How does a small protein grip a surface that mixes exposed charges with glycines and alanines, which offer little side chain to hold? That is the problem at this mostly helical site on a twin-arginine translocation signal domain-containing protein from Natronomonas.

Target sequence: MRRREFIVGSGTAATAALAGCLGDDVDHRAAFRDDVESRGVTLDALALDSGVVSVEYDSDSVGDDLGAVAVAFADRVGEGWTVEKLDSIAYADRTLTWYADAAWASAYVSGDIDASEYGRRINETLAPAVVVGDD

Starting minibinder, 67 residues: DPLSFSEETEFAIERNALRSAIREGKSKDEIRELLDRMMRVNARYEGRYRRDPRFREILEEVYRALA

Structure prediction before any mutation:
């Protein structure tokens, strides 16, 4: 039984046609936001451009929030989100940046690397937000 | 004493992996395996996760899911 069939005649057919089927047509960007926020991290910004997912959030516990965002990202990659990278800005006592390659997330969800190795790779990218300069 | 940044990150990933498994309806065996992994990491850190209230929180979530 498809509720969407009742809407077609009023110009909402595009909504029904654009609505994903269960499971296979998940709106990964929306699912990612919902997942991250369900884990206690409120996103100030979320963007997707050229395969790069960019997030910004306020953080009281950098490691704890990083873990939540990193796992949410890996879960979406494991569900078939075709993205290349997650870039993140965490507004803590000082502003920090970090990133995760989608290949790391893929290796993690497939079991090729474990949580320690996934976290280690991400932790190596952790840096203070810096003024780009030649100094 | 508080967890180091590396320990906190790994602990957070382990906890979030368990929550993902529960939300996704993974089998009880899969959830137990993830719990065992977290417990091995806790043992490697000489039980330091156990002192964090988030450890009890995740255990309660897991035990409810395994009931």

The binder's first helix lies across the site, meeting the target's charged Arg39, Asp64 and Asp75 and its nonpolar Ala68, Val71 and Ala115. All structures and binding effects here are computed, and none is measured by experiment. Each candidate is made from the parent, the best design so far, and compared with it.

What does Phe11Ile do in the binder's first helix, where the phenylalanine has no lasting contact with the target?

Prediction: The candidate scores below the parent and is set aside. Isoleucine makes no lasting contact either, so the interface does not explain the difference.

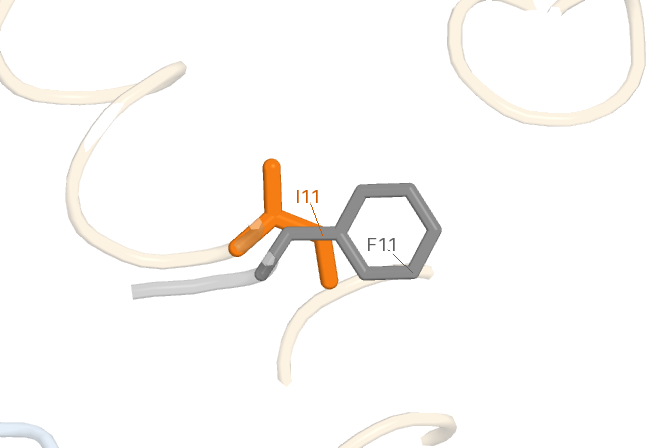
Phe11Ile, with no target residue near enough to draw; close-ups show old side chains in gray, new ones in orange and target residues in blue. Dashes in these pictures mark polar contacts in a single prediction; the text follows the consensus of the predictions, so the two can differ.

How do Arg23Val, Glu24Tyr and Arg44Lys fare together? Binder Arg23 forms a salt bridge with target Asp35 and a hydrogen bond with Ser38, while lying near Arg39. Binder Glu24 sits near the target's acidic Asp75 and Glu79, and Arg44, in the second helix, grazes target Ser116.

Prediction: They underperform in silico. Val23 loses the arginine's contacts, Tyr24 rests against Asp75, and Lys44 still grazes Ser116. The lost polar bonds may outweigh new contacts elsewhere with target Asp64 and Tyr118, but no substitution is isolated.

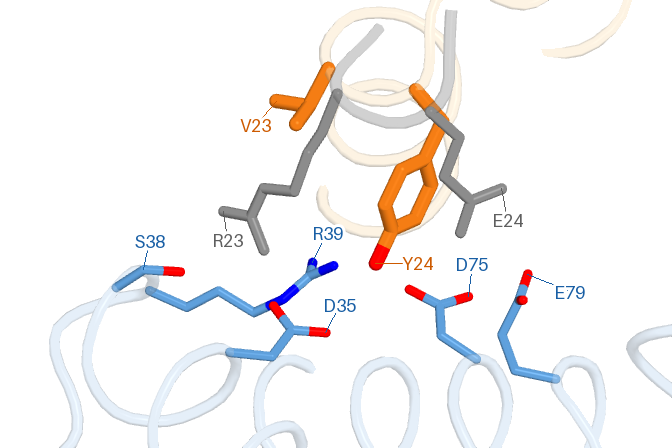
Glu24Tyr and Arg23Val beside target Asp35, Ser38, Arg39, Asp75 and Glu79.

What follows from Glu33Arg, a charge reversal in the binder's second helix at a residue with no regular target partner?

Prediction: This candidate comes out ahead and becomes the parent. Arg33 also stays off the target, and binder Glu10 loses its hydrogen bond to target Ser116, so the contacts do not explain the gain. A more positive binder may suit this acidic target at a distance.

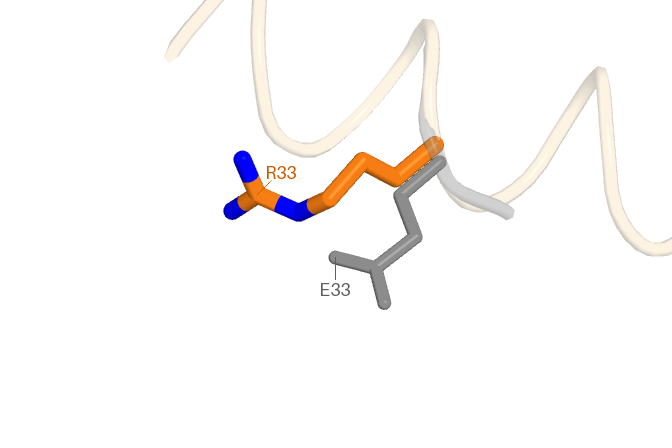
Glu33Arg, with no target residue close enough to show.

What happens with Ile13Phe, where the first-helix isoleucine nestles against target Val71, Tyr108 and Ala115?

Prediction: The result is a large predicted loss, and the binder can no longer be placed reliably. Both side chains are hydrophobic, so the likely difficulty is fitting a rigid ring into space that suits isoleucine.

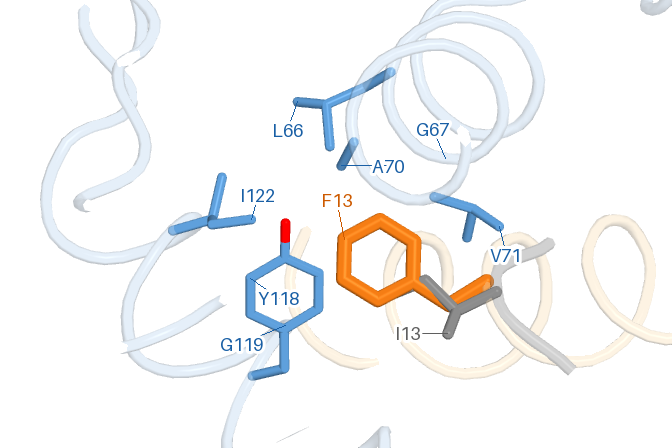
Ile13Phe among target Leu66, Gly67, Val71, Tyr118 and Ile122.

How does Ser20Ala fare, given that this first-helix serine hydrogen-bonds to target Arg39 and Asp75?

Prediction: It scores far below the parent, with no dependable bound arrangement. Alanine favors helices but lacks the hydroxyl, which can both donate and accept hydrogen bonds and probably anchors the binder between these opposite charges.

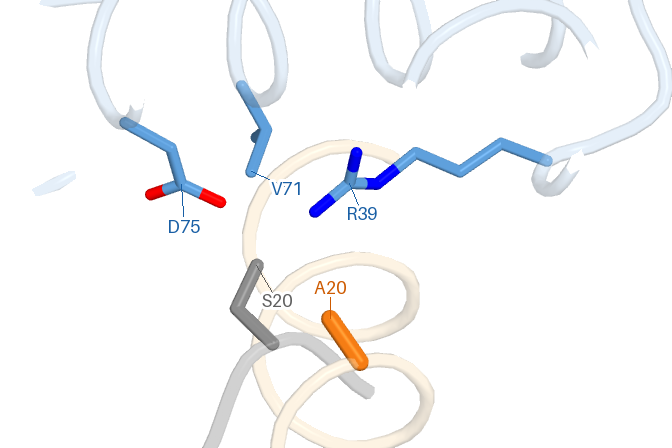
Ser20Ala with target Arg39, Val71 and Asp75.

What is the effect of Arg15Ser, which replaces a first-helix arginine that forms a salt bridge with target Asp64?

Prediction: The candidate is far inferior by the score, and its position on the target is uncertain. Serine has neither the charge nor the reach of arginine, suggesting that the pairing with Asp64 matters.

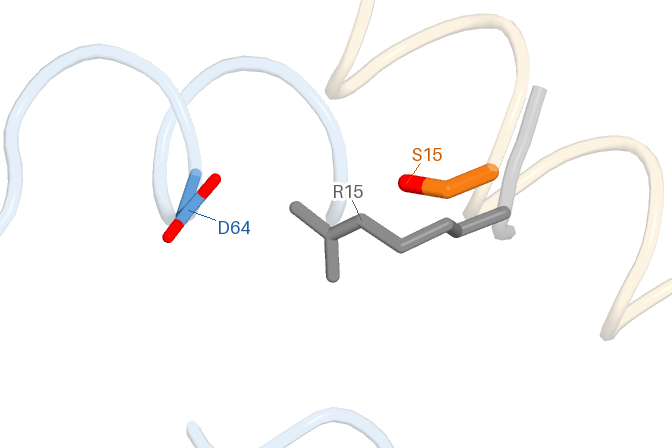
Arg15Ser and target Asp64.

What if Ser20Ala comes with Met38Phe and Tyr63Arg? The serine bonds to target Arg39 and Asp75, while binder Met38 and Tyr63, in the second and third helices, have no persistent target contact.

Prediction: The trio falls far behind, without a trustworthy model of the complex. Ser20Ala does the same alone and could account for this, leaving the effects of its companions unknown.

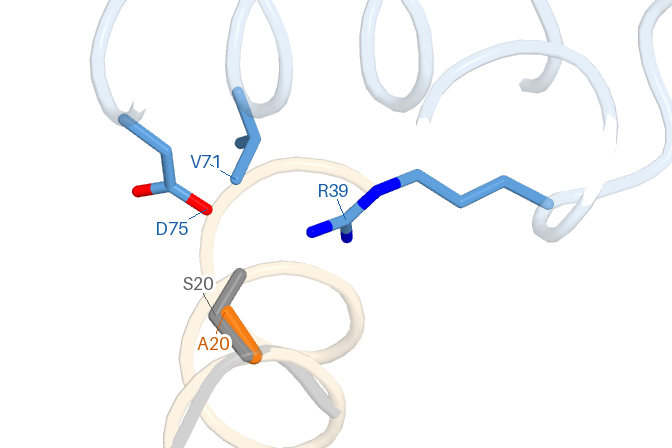
Ser20Ala overlaid on the parent's pose, with target Arg39, Val71 and Asp75.

Where does Ala17Val lead, when the first-helix alanine only brushes target Val71 and Tyr108?

Prediction: It leads to a large predicted loss and no reliable placement. Light contact need not mean spare room: branched valine may crowd the target, and it also favors a helix less than alanine does.

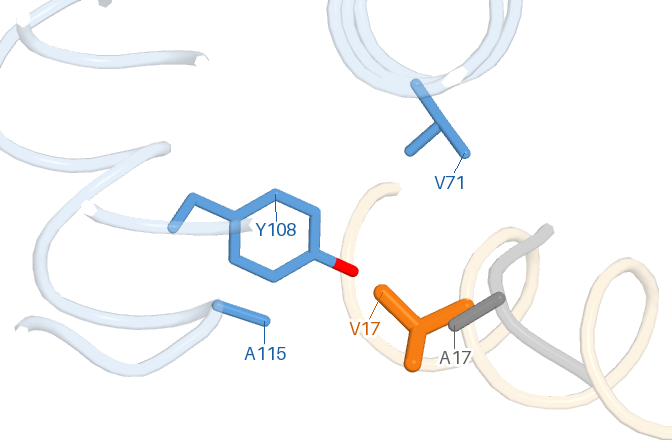
Ala17Val near target Val71, Tyr108 and Ala115.

What comes of combining Arg15Lys, Ala17Trp and Arg54Asn? Binder Arg15 and third-helix Arg54 both form salt bridges with target Asp64, and binder Ala17 lightly meets target Val71 and Tyr108.

Prediction: The combination underperforms heavily in silico, leaving the binding mode unresolved. Tryptophan may overfill position 17, as valine seems to, and asparagine removes a charge beside Asp64. Their shares cannot be separated from that of lysine.

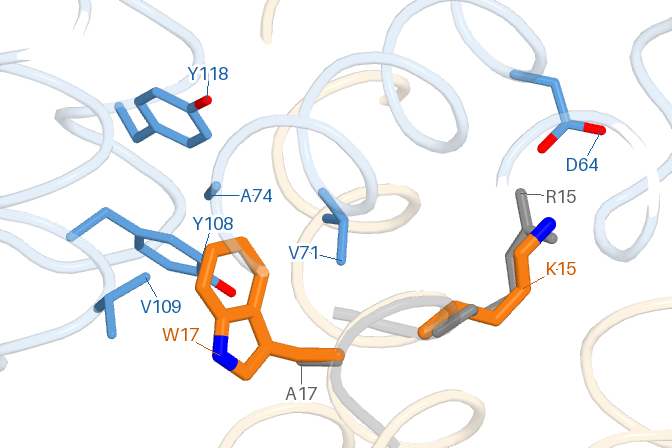
Ala17Trp and Arg15Lys overlaid on the parent's pose, with target Asp64, Val71, Tyr108 and Tyr118.

How does the design respond to Thr9Asn, where the first-helix threonine lies against target Asn123 and hydrogen-bonds to it?

Prediction: It scores far below the parent and finds no convincing fit. Asparagine can also form hydrogen bonds, so threonine's particular shape, with a methyl and a hydroxyl close to the backbone, probably matters.

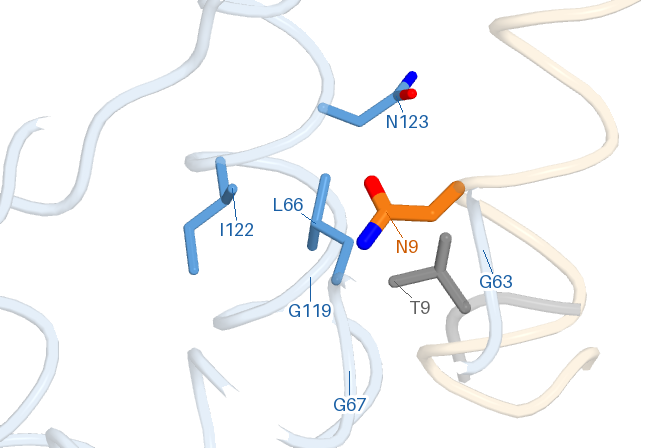
Thr9Asn among target Gly63, Leu66, Gly119, Ile122 and Asn123.

What about Ala12Lys, at a first-helix alanine that sits against target Asp64?

Prediction: The candidate comes out far behind, with no well-defined complex. Although lysine complements aspartate in charge, the helices probably approach too closely here to admit a long side chain.

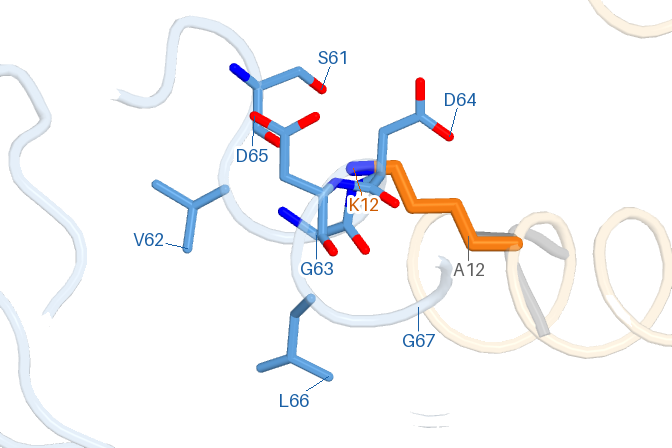
Ala12Lys overlaid on the parent's pose, with target residues Ser61 through Gly67.

What does Glu8Trp bring, where the first-helix glutamate hydrogen-bonds to target Ser61 and touches Gly63?

Prediction: It brings a large predicted loss, and the bound geometry is uncertain. The bulky ring may fit poorly against the target's backbone, in addition to removing glutamate's hydrogen bond.

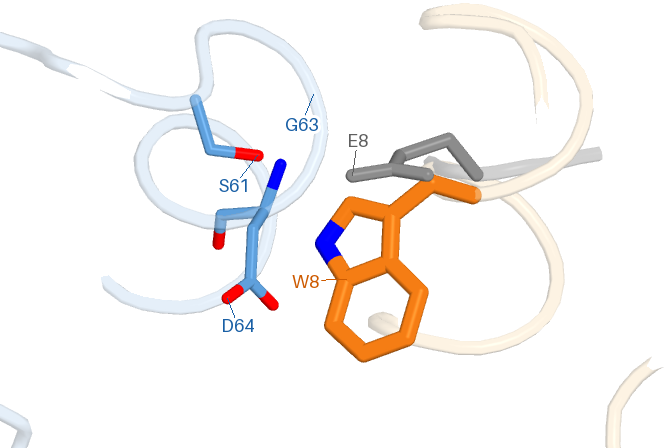
Glu8Trp overlaid on the parent's pose, with target Ser61, Gly63 and Asp64.

How does Phe5Ile fare near the start of the first helix, where the ring contacts target Val62, Gly63, Asn123 and Leu126?

Prediction: It outperforms the parent in silico and is carried forward with Arg33. Ile5 keeps Val62 and Leu126. Binder Glu8 now meets target Asp64, binder Ala12 meets target Gly67, and binder Arg37 hydrogen-bonds to target Tyr108. The smaller side chain may let the helix settle closer.

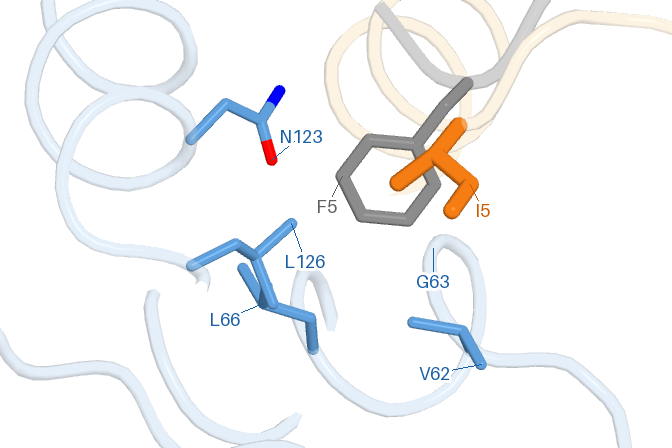
Phe5Ile with target Val62, Gly63, Leu66, Asn123 and Leu126.

What results from Arg19Leu, at a first-helix arginine that only skims target Arg39?

Prediction: The candidate is inferior by the score. Leucine skims Arg39 too, but binder Glu8 loses target Asp64 and binder Arg37 loses its bond to target Tyr108. The cost may be indirect, through a shift in how the binder sits.

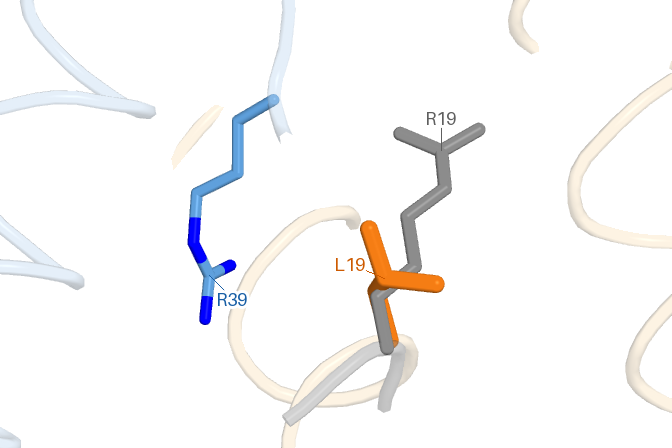
Arg19Leu beside target Arg39.

What do Ile5Val, Glu8Lys and Glu24Met do together along the first helix? The isoleucine touches target Val62 and Leu126. Binder Glu8 bonds to target Ser61 and lies against Gly63 and Asp64, while binder Glu24 is near target Asp75.

Prediction: They give a predicted gain, and all three enter the parent. Val5 keeps only Val62, Lys8 keeps only Gly63, and Met24 rests on Asp75. Removing acidic side chains near target aspartates plausibly eases repulsion, though no single substitution can be credited. The gain comes despite binder Asp52 nearing target Asp64 and binder Arg37 losing its bond to target Tyr108.

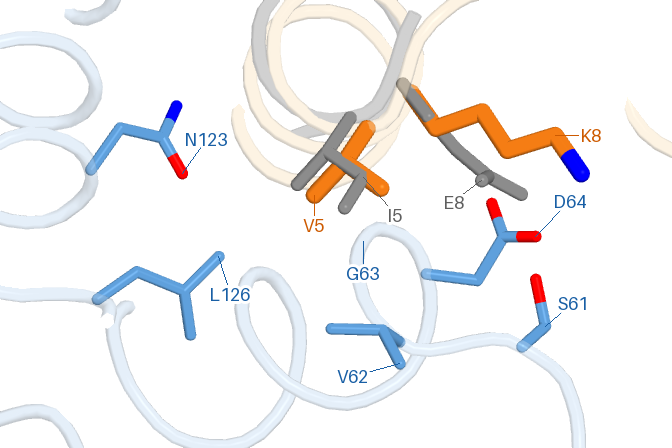
Glu8Lys and Ile5Val with target Ser61, Val62, Gly63, Asp64 and Leu126.

What is the effect of Glu14Asp, which shortens a first-helix side chain resting on target Ala115?

Prediction: It scores far below the parent. Asp14 hardly reaches Ala115, binder Glu10 loses its bond to target Ser116, and binder Arg54 loses its packing against target Asp64, although contacts appear with target Tyr118 and Asp114. With charge unchanged, glutamate's length or stronger helix preference is the likely difference.

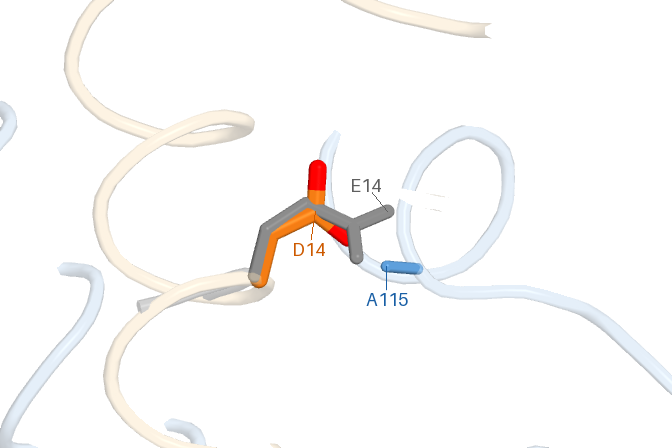
Glu14Asp next to target Ala115.

How do Ser4Thr, Lys8Glu and Phe11Ile compare with the parent? Binder Lys8 touches target Gly63, while binder Ser4, in a loop, and Phe11 lack consistent target contacts.

Prediction: This candidate comes out behind. Glu8 still touches Gly63, Thr4 and Ile11 gain no partners, and binder Ala12 loses target Gly67. Renewed negative charge may contribute, but Phe11Ile is unfavorable alone in the starting design, so the cause is ambiguous.

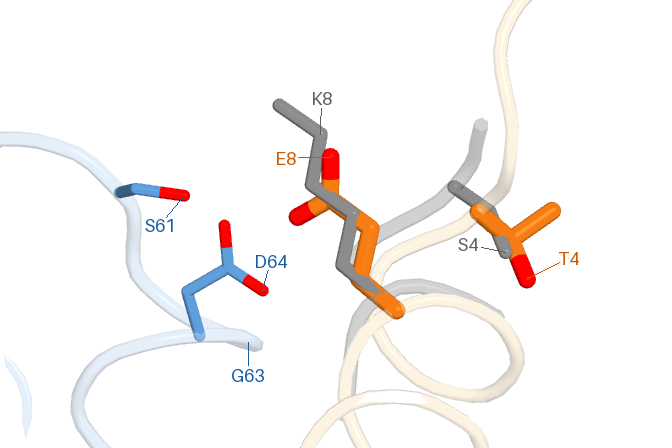
Lys8Glu and Ser4Thr with target Ser61, Gly63 and Asp64.

What happens with Val5Ile, Lys8Glu and Arg44Lys? In the parent, the valine meets target Val62, the lysine meets Gly63, and the arginine just reaches Ser116.

Prediction: The set underperforms in silico. Ile5 adds target Leu126 and Glu8 bonds to the Gly63 backbone, while Lys44 leaves Ser116 and binder Ala12 loses target Gly67. Both candidates that restore Glu8 fall behind and lose that contact, which suggests a preference for lysine without isolating it.

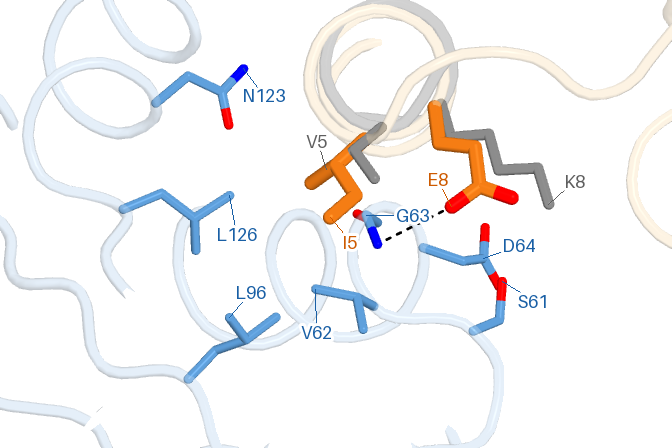
Val5Ile and Lys8Glu with target Val62, Gly63, Asp64 and Leu126.

What does Asn16Gln change, where the first-helix asparagine hydrogen-bonds to target Arg39, including through backbone, and fits against Arg39, Ala68 and Val71?

Prediction: It gives a predicted loss, so asparagine stays. Glutamine keeps the same partners, but binder Ala12 parts from target Gly67. The extra methylene may nudge the helix outward.

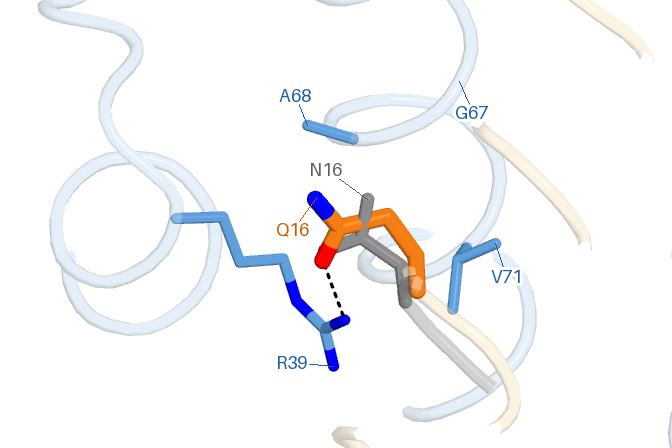
Asn16Gln among target Arg39, Gly67, Ala68 and Val71.

The best design overall carries Phe5Val, Glu8Lys, Glu24Met and Glu33Arg. It scores far above the start, and its interface is predicted with confidence.

Final sequence: DPLSVSEKTEFAIERNALRSAIRMGKSKDEIRRLLDRMMRVNARYEGRYRRDPRFREILEEVYRALA

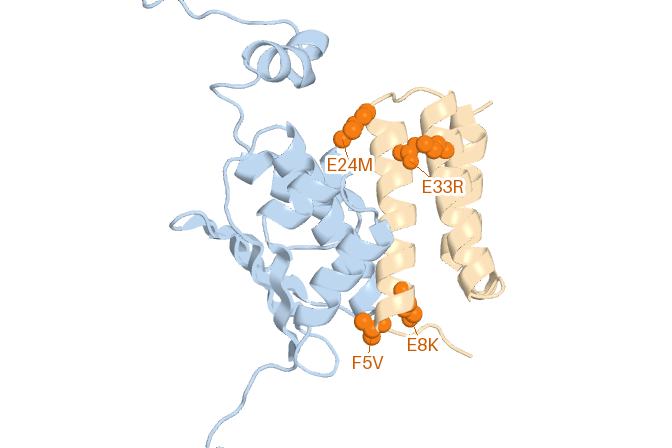
The final complex, with the target pale blue, the binder pale orange and side chains that differ from the start as orange spheres.

What, then, does this target want from a binder? The predictions favor a closely seated helix with compact side chains facing the site. Binder Ala12 lies against target Asp64 and Gly67, binder Ile13 meets target Gly67, Val71, Tyr108 and Ala115, and position 17 stays alanine. At binder position 5, beside target Val62, the better designs carry isoleucine or valine in place of phenylalanine.

Around that center, they favor polar groups of the appropriate reach: binder Thr9 for target Asn123, Asn16 for Arg39, Ser20 for Arg39 and Asp75, and Glu14 for Ala115. Binder Arg15 and Arg54 pair with target Asp64, though only Arg15 is tested alone. Less negative charge at binder positions 8, 24 and 33 also appears welcome, with Lys8 and Met24 supported only as part of a group.

The predictions argue against more bulk at binder positions 12, 13 and 17, tryptophan at 8, a longer amide at 16, a shorter acid at 14, and removal of the Ser20 hydroxyl or the Arg15 charge.